Design review of a nanobody against an Azoarcus taiwanensis c-type cytochrome

The target was a c-type cytochrome from Azoarcus taiwanensis, with the sequence: MIAVGLSLPAAQAAEWLPTVFTFGASSAVAADIAKGEELAPRCVACHGAGGNSTIPKYPRLCGQHEEYLLKSMLAFRDGQRDDPEMAPQVMIYEDEDLAGLAAYFAAQKCE

The starting nanobody, numbered sequentially rather than by an antibody scheme, was: QVQLQESGGGLVQAGGSLRLSCAASGSISRILTWGWYRQAPGKEREFVATITYKGIAAYADSVKGRFTISRDNAKNTVYLQMNSLKPEDTAVYYCAVRAGSGSYRLRSYKYWGQGTQVTVSS

This is the structural model for those sequences.
Amino acid sequence: MIAVGLSLPAAQAAEWLPTVFTFGASSAVAADIAKGEELAPRCVACHGAGGNSTIPKYPRLCGQHEEYLLKSMLAFRDGQRDDPEMAPQVMIYEDEDLAGLAAYFAAQKCE
Amino acid sequence: QVQLQESGGGLVQAGGSLRLSCAASGSISRILTWGWYRQAPGKEREFVATITYKGIAAYADSVKGRFTISRDNAKNTVYLQMNSLKPEDTAVYYCAVRAGSGSYRLRSYKYWGQGTQVTVSS
């Protein structure tokens, strides 16, 4: 009854979660959150599991807006933001990798 | 239009050194980053090194400490100094550039070179 309006029917086919679970954001490059989860362990030493940093100089990433996370990582990789600790961490990644990481951390709860 | 030409590849004994160059020509005026990639037969292309227009560099773990990327902005050229070469470094090496309009939206590498063969014999 309630799921009627969304076309994301958990009620139709399990393997689709509608639709649809593959239709998340309307960004130009579709984010692959599973790819982001696979790459995330490299970030843990500084930003904590799930982006829940306990080290004051490394910001928490959990729950941060996906667009901001992506913009920031692109800026570090491309030299628009200078940071000798963060830039080398993201410079090795392609656009699709960074999109996945941004989606992954944006979906995390800060605990 | 931008054209990239790699040079400096060749055959070298393990432990030796090579210096690759990649010169950009054509009409591009805004190169944000240069990259070096390599591909061995039967394997996927892999990242080697990258450098921003401000000179911040990063390297794949497999080459860190042995390879050094540098750039000469006046010549629109990037270099890869490869020391302590191993047979595992044998591959075709490609240079690439990212160029942009100042947008922070996603960007892929826009231009690739033709590649230069590096062969490290034991």

All structures and binding effects described here were computed, and none was measured.

Predicted binding after K54R and Y104K was on par with that of the starting design, which remained the template, the best design so far. In CDR2, arginine kept the lysine's salt bridge to target D82. In CDR3, K104 gave up the tyrosine's packing on target K71, but binder L106 picked up that contact, perhaps compensating.

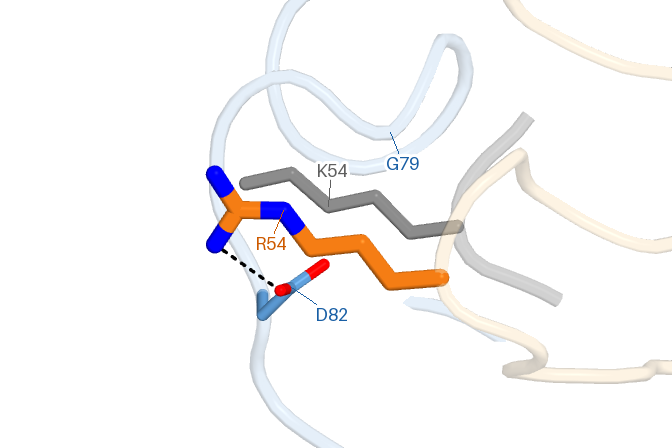
K54R beside target G79 and D82, with the old side chain gray, the new one orange and target residues blue. In every panel, a dashed line is a polar contact in that particular model; only those that persist from model to model count as bonds in the text.

With I56K and R107E, binding was likely to be poorer. I56 in CDR2 had packed on target A87 and M91, while R107 in CDR3 had only grazed target D95. The variant could not be placed with confidence. A charge on a nonpolar patch or an acid near D95 could each have been responsible.

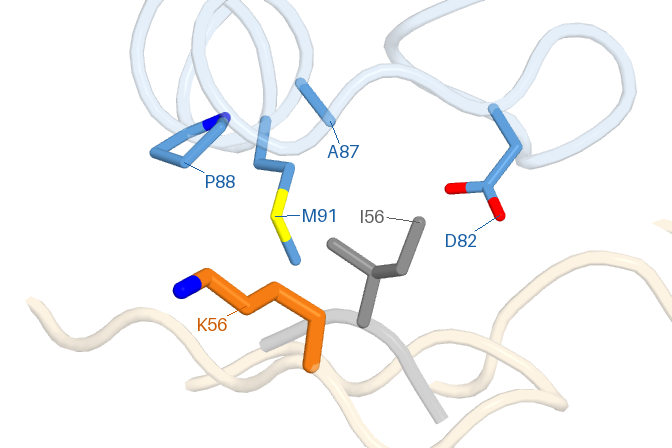
I56K with target D82, A87, P88 and M91.

The A58T and R98K variant was expected to bind more weakly than the template. A58 in CDR2 had rested on target P88 and M91. R98 in CDR3 had formed a salt bridge to target E94 and packed on R77 despite their like charges. No reliable pose emerged, leaving open whether threonine's bulk or lysine's shorter reach was at fault.

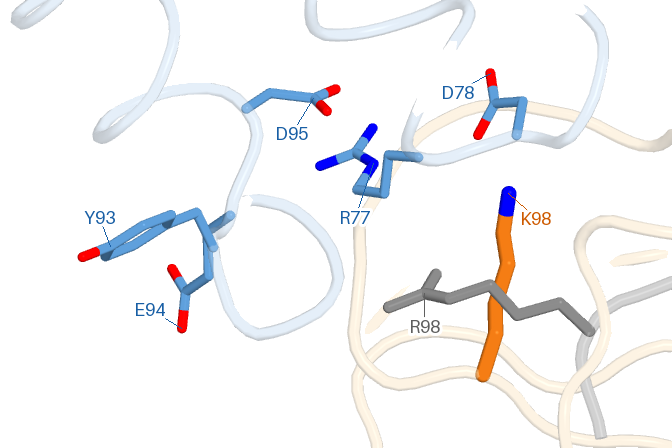
R98K with target R77, D78, E94 and D95.

Introduced alone, K54L loosened predicted binding. Lysine had packed and paired with target D82, and with leucine the binding mode became uncertain. Since arginine had been tolerated, this acidic loop appeared to prefer a long, basic neighbor.

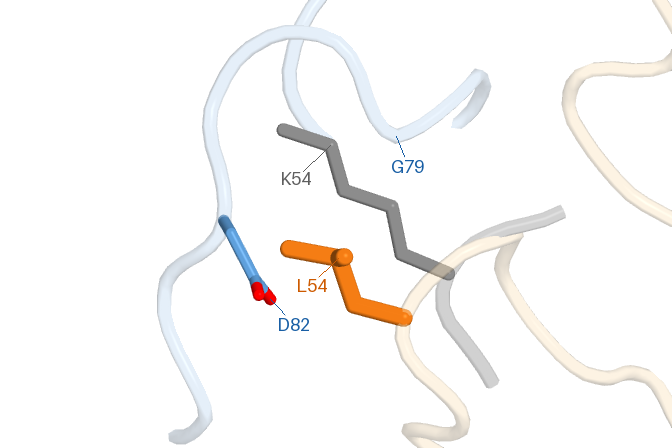
K54L with target G79 and D82.

The binder was next modified by I56V, and its predicted affinity held steady. Valine only brushed target D82, A87 and M91, where isoleucine had packed on the latter two. A smaller nonpolar residue thus seemed acceptable, but the template was unchanged.

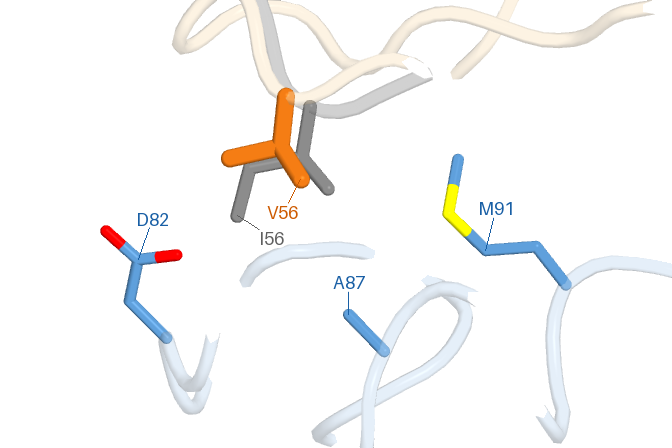
I56V with target D82, A87 and M91.

After T50L and S108Y, modelled binding was worse than the template's. T50 in CDR2 had packed on target M91, whereas S108 in CDR3 had no stable contact. Both replacements were larger and might have crowded the interface, but there was no trustworthy pose to show it.

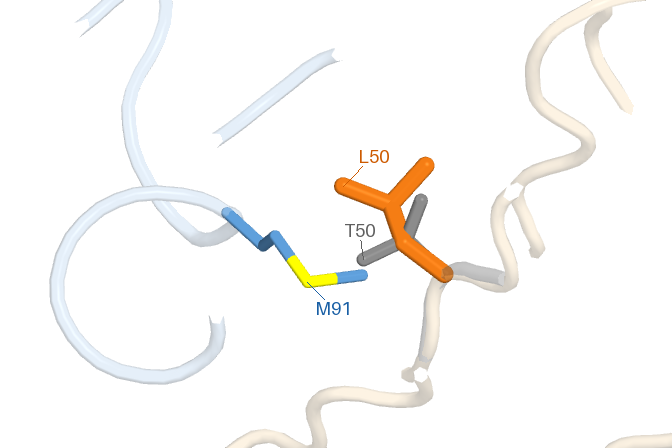
T50L near target M91, with the variant overlaid on the earlier pose.

When L106G and R107L were made in CDR3, binding was predicted to be better, and this variant became the template. The pose shifted, R107's faint contact with target D95 disappeared, and neither new residue touched the target consistently. The contacts did not explain the gain, though glycine may have let the loop settle differently.

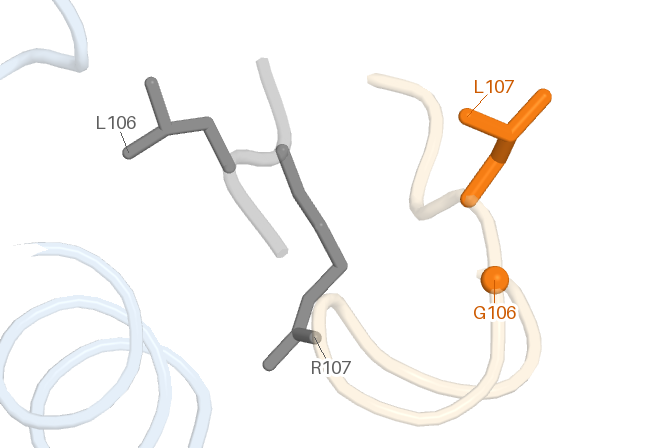
R107L and L106G, with the old binder overlaid on the new pose and no target residue close enough to draw.

The L32T and K54L variant was expected to show far weaker binding than the new template. L32 in CDR1 had packed on target D78, and K54 had still paired with D82. The variant had no dependable pose. K54L had already been unfavorable, so the loss said little about threonine at 32.

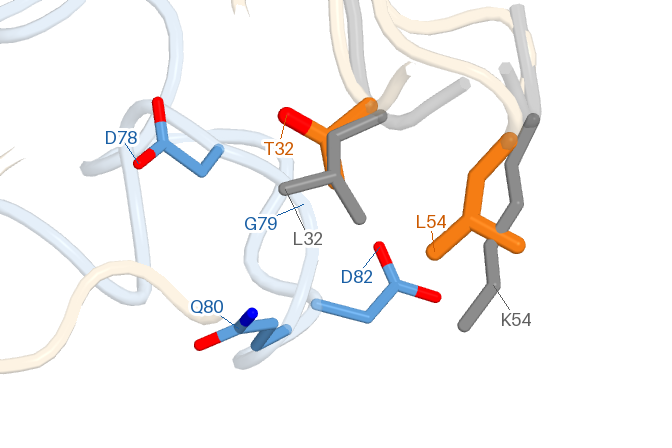
K54L and L32T with target D78, G79, Q80 and D82.

Placed by itself in this template, K54L sharply loosened predicted binding. The lysine that had packed and paired with target D82 was gone, and the pose was again uncertain. This change was therefore sufficient to account for the previous variant's loss.

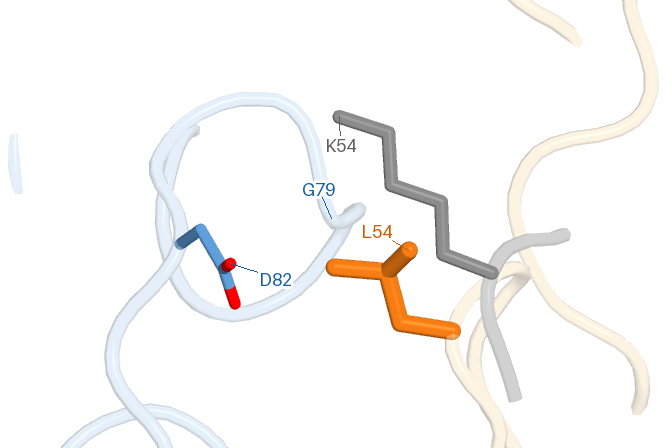
K54L alongside target G79 and D82.

With L32I and R98Y, computed affinity fell steeply. L32 had lain against target D78, and in this template R98 had formed salt bridges with D78, E94 and D95. No convincing pose was found. Losing a positive charge among those acids seemed a likelier cause than exchanging leucine for its isomer, although the two were not separated.

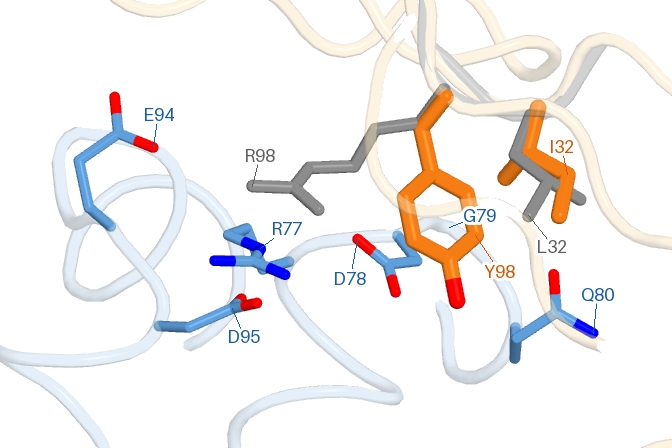
R98Y and L32I near target R77, D78, E94 and D95, with the variant overlaid on the earlier pose.

Predicted binding after T52N and A57T, both in CDR2, was better than the template's, and both were carried forward. T52 had packed on target G79 and M91. In a shifted pose, N52 packed on D78 and M91 and hydrogen-bonded to the backbone of R77, while T57 grazed P88 as well as the M91 that alanine had brushed. The amide's hydrogen bond was a plausible, though not isolated, source of the gain. Binder K54 gained packing on target G79 and lost its salt bridge to D82, so that ion pair was apparently dispensable in this pose.

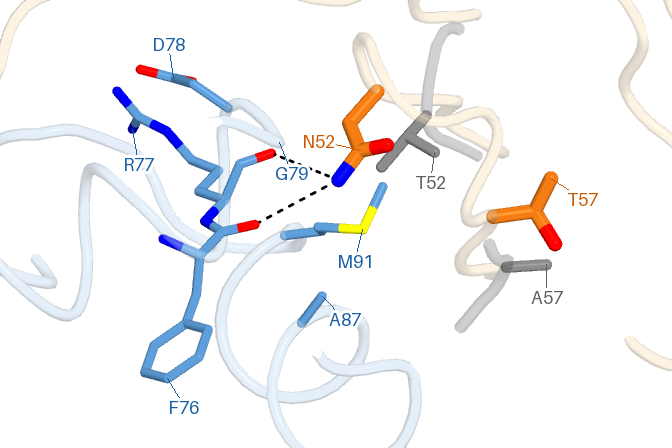
T52N and A57T with target R77, D78, G79 and M91.

With N52Y and R98K, binding was likely to be much poorer. The changes replaced the amide bonded to the target R77 backbone and the arginine paired with E94 and D95, and the variant could not be confidently positioned. Tyrosine may have been too large, but R98K had now appeared in two losing pairs and was equally suspect.

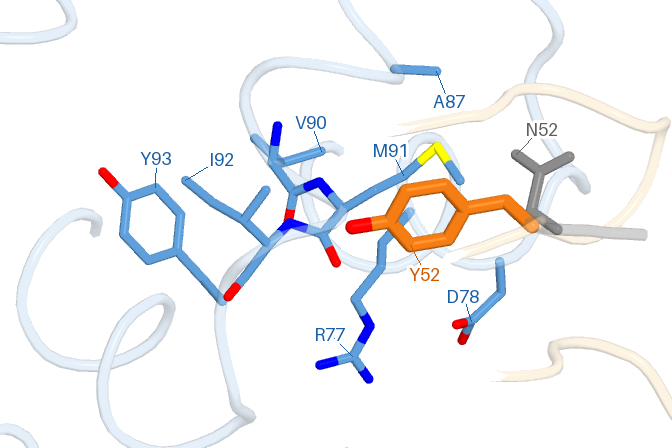
N52Y near target R77, D78 and M91, with the variant overlaid on the earlier pose.

The Y104A and L107M variant was expected to bind about as well as the template, and was not kept. Neither original residue had a steady contact, nor did A104. The pose moved and M107 packed on target D95, without evident benefit.

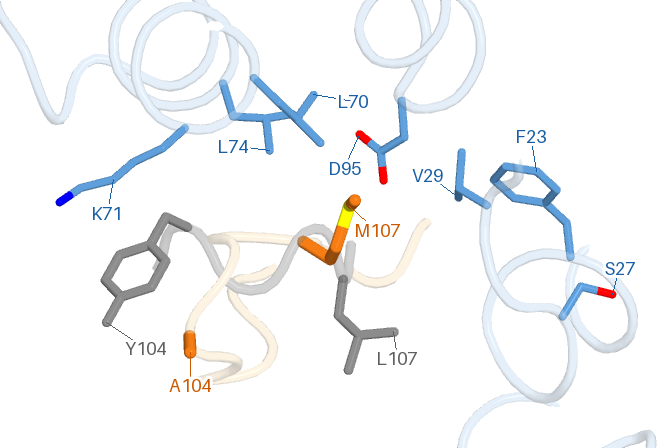
L107M and Y104A with target L70, K71, L74 and D95.

Built into the template, L32T and R105I tightened predicted binding, and both were retained. T32 packed on target D78 as leucine had. R105 in CDR3 had made no lasting contact, but in a shifted pose I105 packed on L70 in a target helix. This new hydrophobic contact offered the readier explanation, although threonine might also have suited the acidic D78.

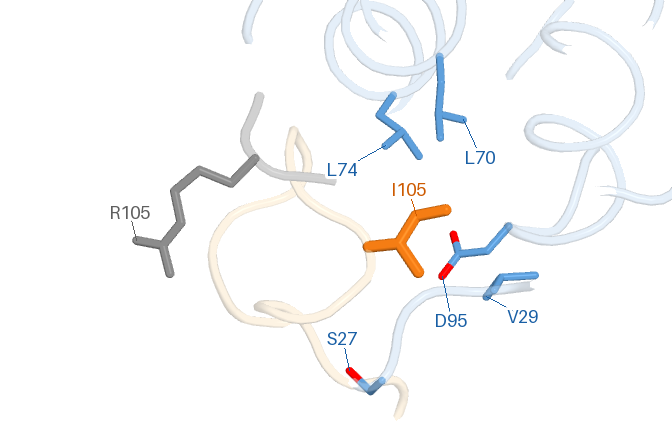
R105I near target L70, L74 and D95, with the old binder overlaid on the new pose.

The binder was then altered by N52V and I105A, and its predicted affinity dropped sharply. In this template N52 had packed on target M91 and I105 on L70. The variant's pose was unresolved. Valine lacked the amide and alanine had little reach toward the helix, so either could have contributed.

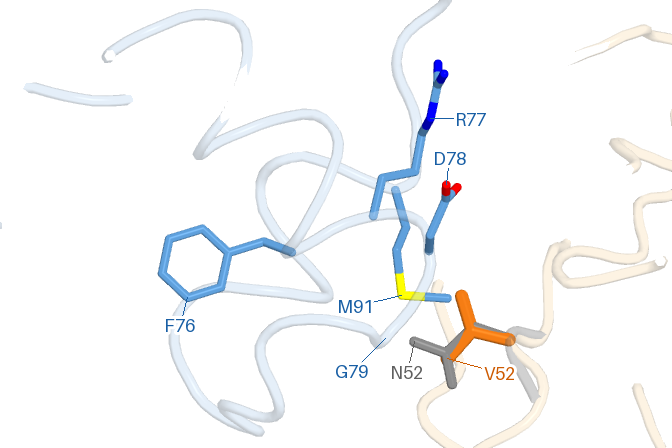
N52V near target R77, D78, G79 and M91, with the variant overlaid on the earlier pose.

After N52D and I56R, modelled binding was far worse than the template's. D52 still packed on target M91. R56 formed a salt bridge to D82 and kept isoleucine's contact with P88, but lost A87 and M91. As the pose shifted, binder T32 and S108 gained hydrogen bonds to target D78, and A58 moved from P88 to M91, while binder Y53 and K54 lost their packing on D78 and G79. The new polar contacts apparently could not repay the lost packing, or the cost of an acid near target D78.

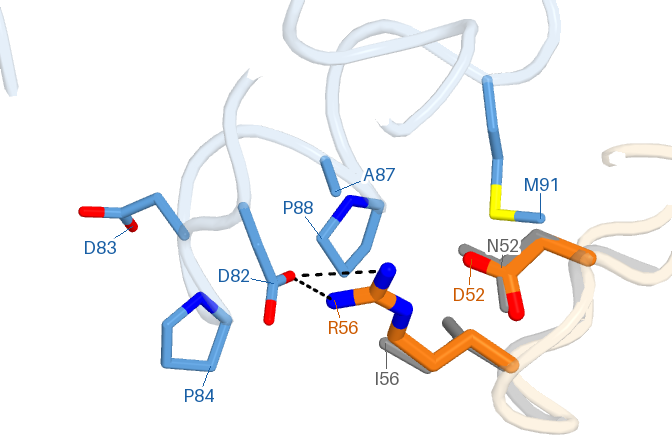
I56R and N52D with target D82, A87, P88 and M91, with the old binder overlaid on the new pose.

With G102D alone, binding was predicted to be better, and the variant became the template. Neither glycine nor aspartate at this CDR3 position held a target contact. However, binder Y104 now packed on target E67, and binder L107 on L74 and D95. The effect was probably indirect, with the less flexible residue favoring a loop shape that lay against the helix.

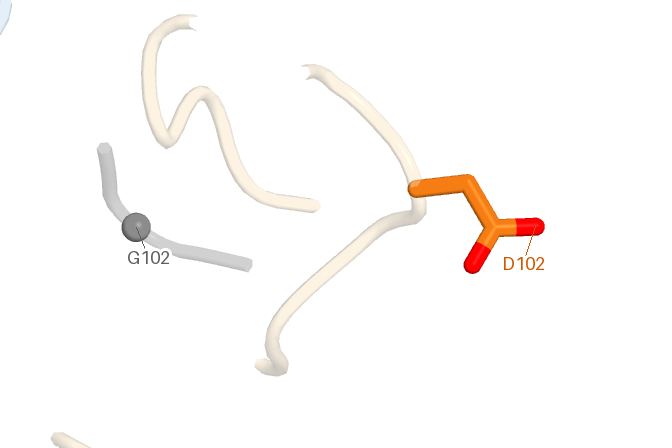
G102D, with the old binder overlaid on the new pose and no target residue close enough to draw.

The G100R and S108T variant was expected to bind comparably, and the template stood. R100 in CDR3 grazed target Q80, where glycine had made no contact, and T108 added a light touch on D78 to serine's on R77 and D95. Binder L107 lost its packing on target L74, perhaps offsetting these marginal additions.

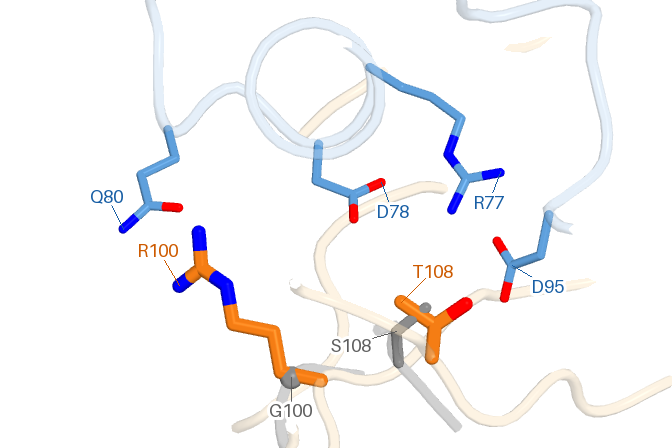
S108T and G100R with target R77, D78, Q80 and D95.

Added to the template, I105R and S108T loosened predicted binding. I105 had packed on target E67, L70 and K71, whereas arginine made only a salt bridge to E67. T108 again brushed R77, D78 and D95, and binder L107 again left L74. Because S108T had been tolerated in the preceding pair, the lost packing at 105 was the likelier cause.

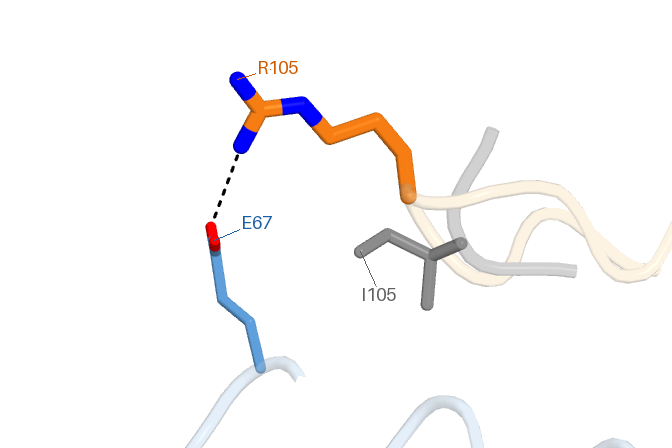
I105R near target E67, with the old binder overlaid on the new pose.

The best design overall was the G102D template, which carried L32T, T52N, A57T, G102D, R105I, L106G and R107L. It had a confidently modelled interface and was predicted to bind far better than the start. Its sequence was: QVQLQESGGGLVQAGGSLRLSCAASGSISRITTWGWYRQAPGKEREFVATINYKGITAYADSVKGRFTISRDNAKNTVYLQMNSLKPEDTAVYYCAVRAGSDSYIGLSYKYWGQGTQVTVSS

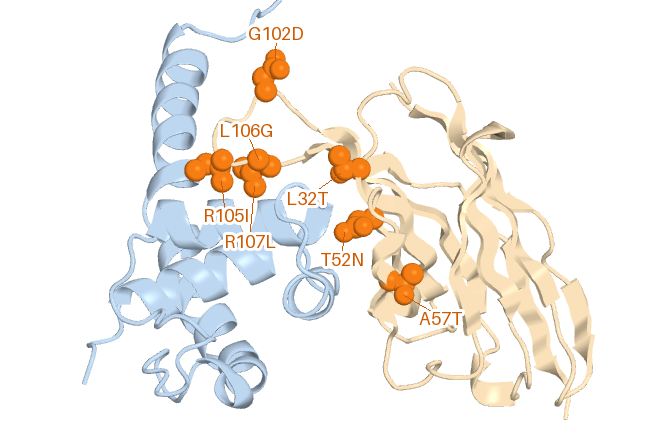
The final complex, with the target pale blue, the binder pale orange and side chains that differ from the start as orange spheres.

On this target, the predictions favored nonpolar packing on two patches. Binder T50, I56 and A58 covered target A87, P88 and M91, with valine tolerated at 56. Binder I105 and L107 lay on the helix bearing L70 and L74, apparently helped by aspartate at 102. Around the target stretch from R77 to D82, the favored design placed threonines at 32 and 33, an asparagine at 52 bonded to the R77 backbone, tyrosine at 53 and a long basic side chain at 54. Binder R98 paired with target E94 and D95, supported by K110 and framework Y37 on E94, while framework F47 covered I92. The Y37, F47 and K110 contacts were never tested.

The clearest change to avoid was leucine at 54. The predictions also disfavored variants that replaced N52 or R98, enlarged 50 or 58, or put a charge at 56 or 105, though all of those changes came in pairs. At 56 and 105, variants that traded hydrophobic packing for a new salt bridge were predicted to bind less well.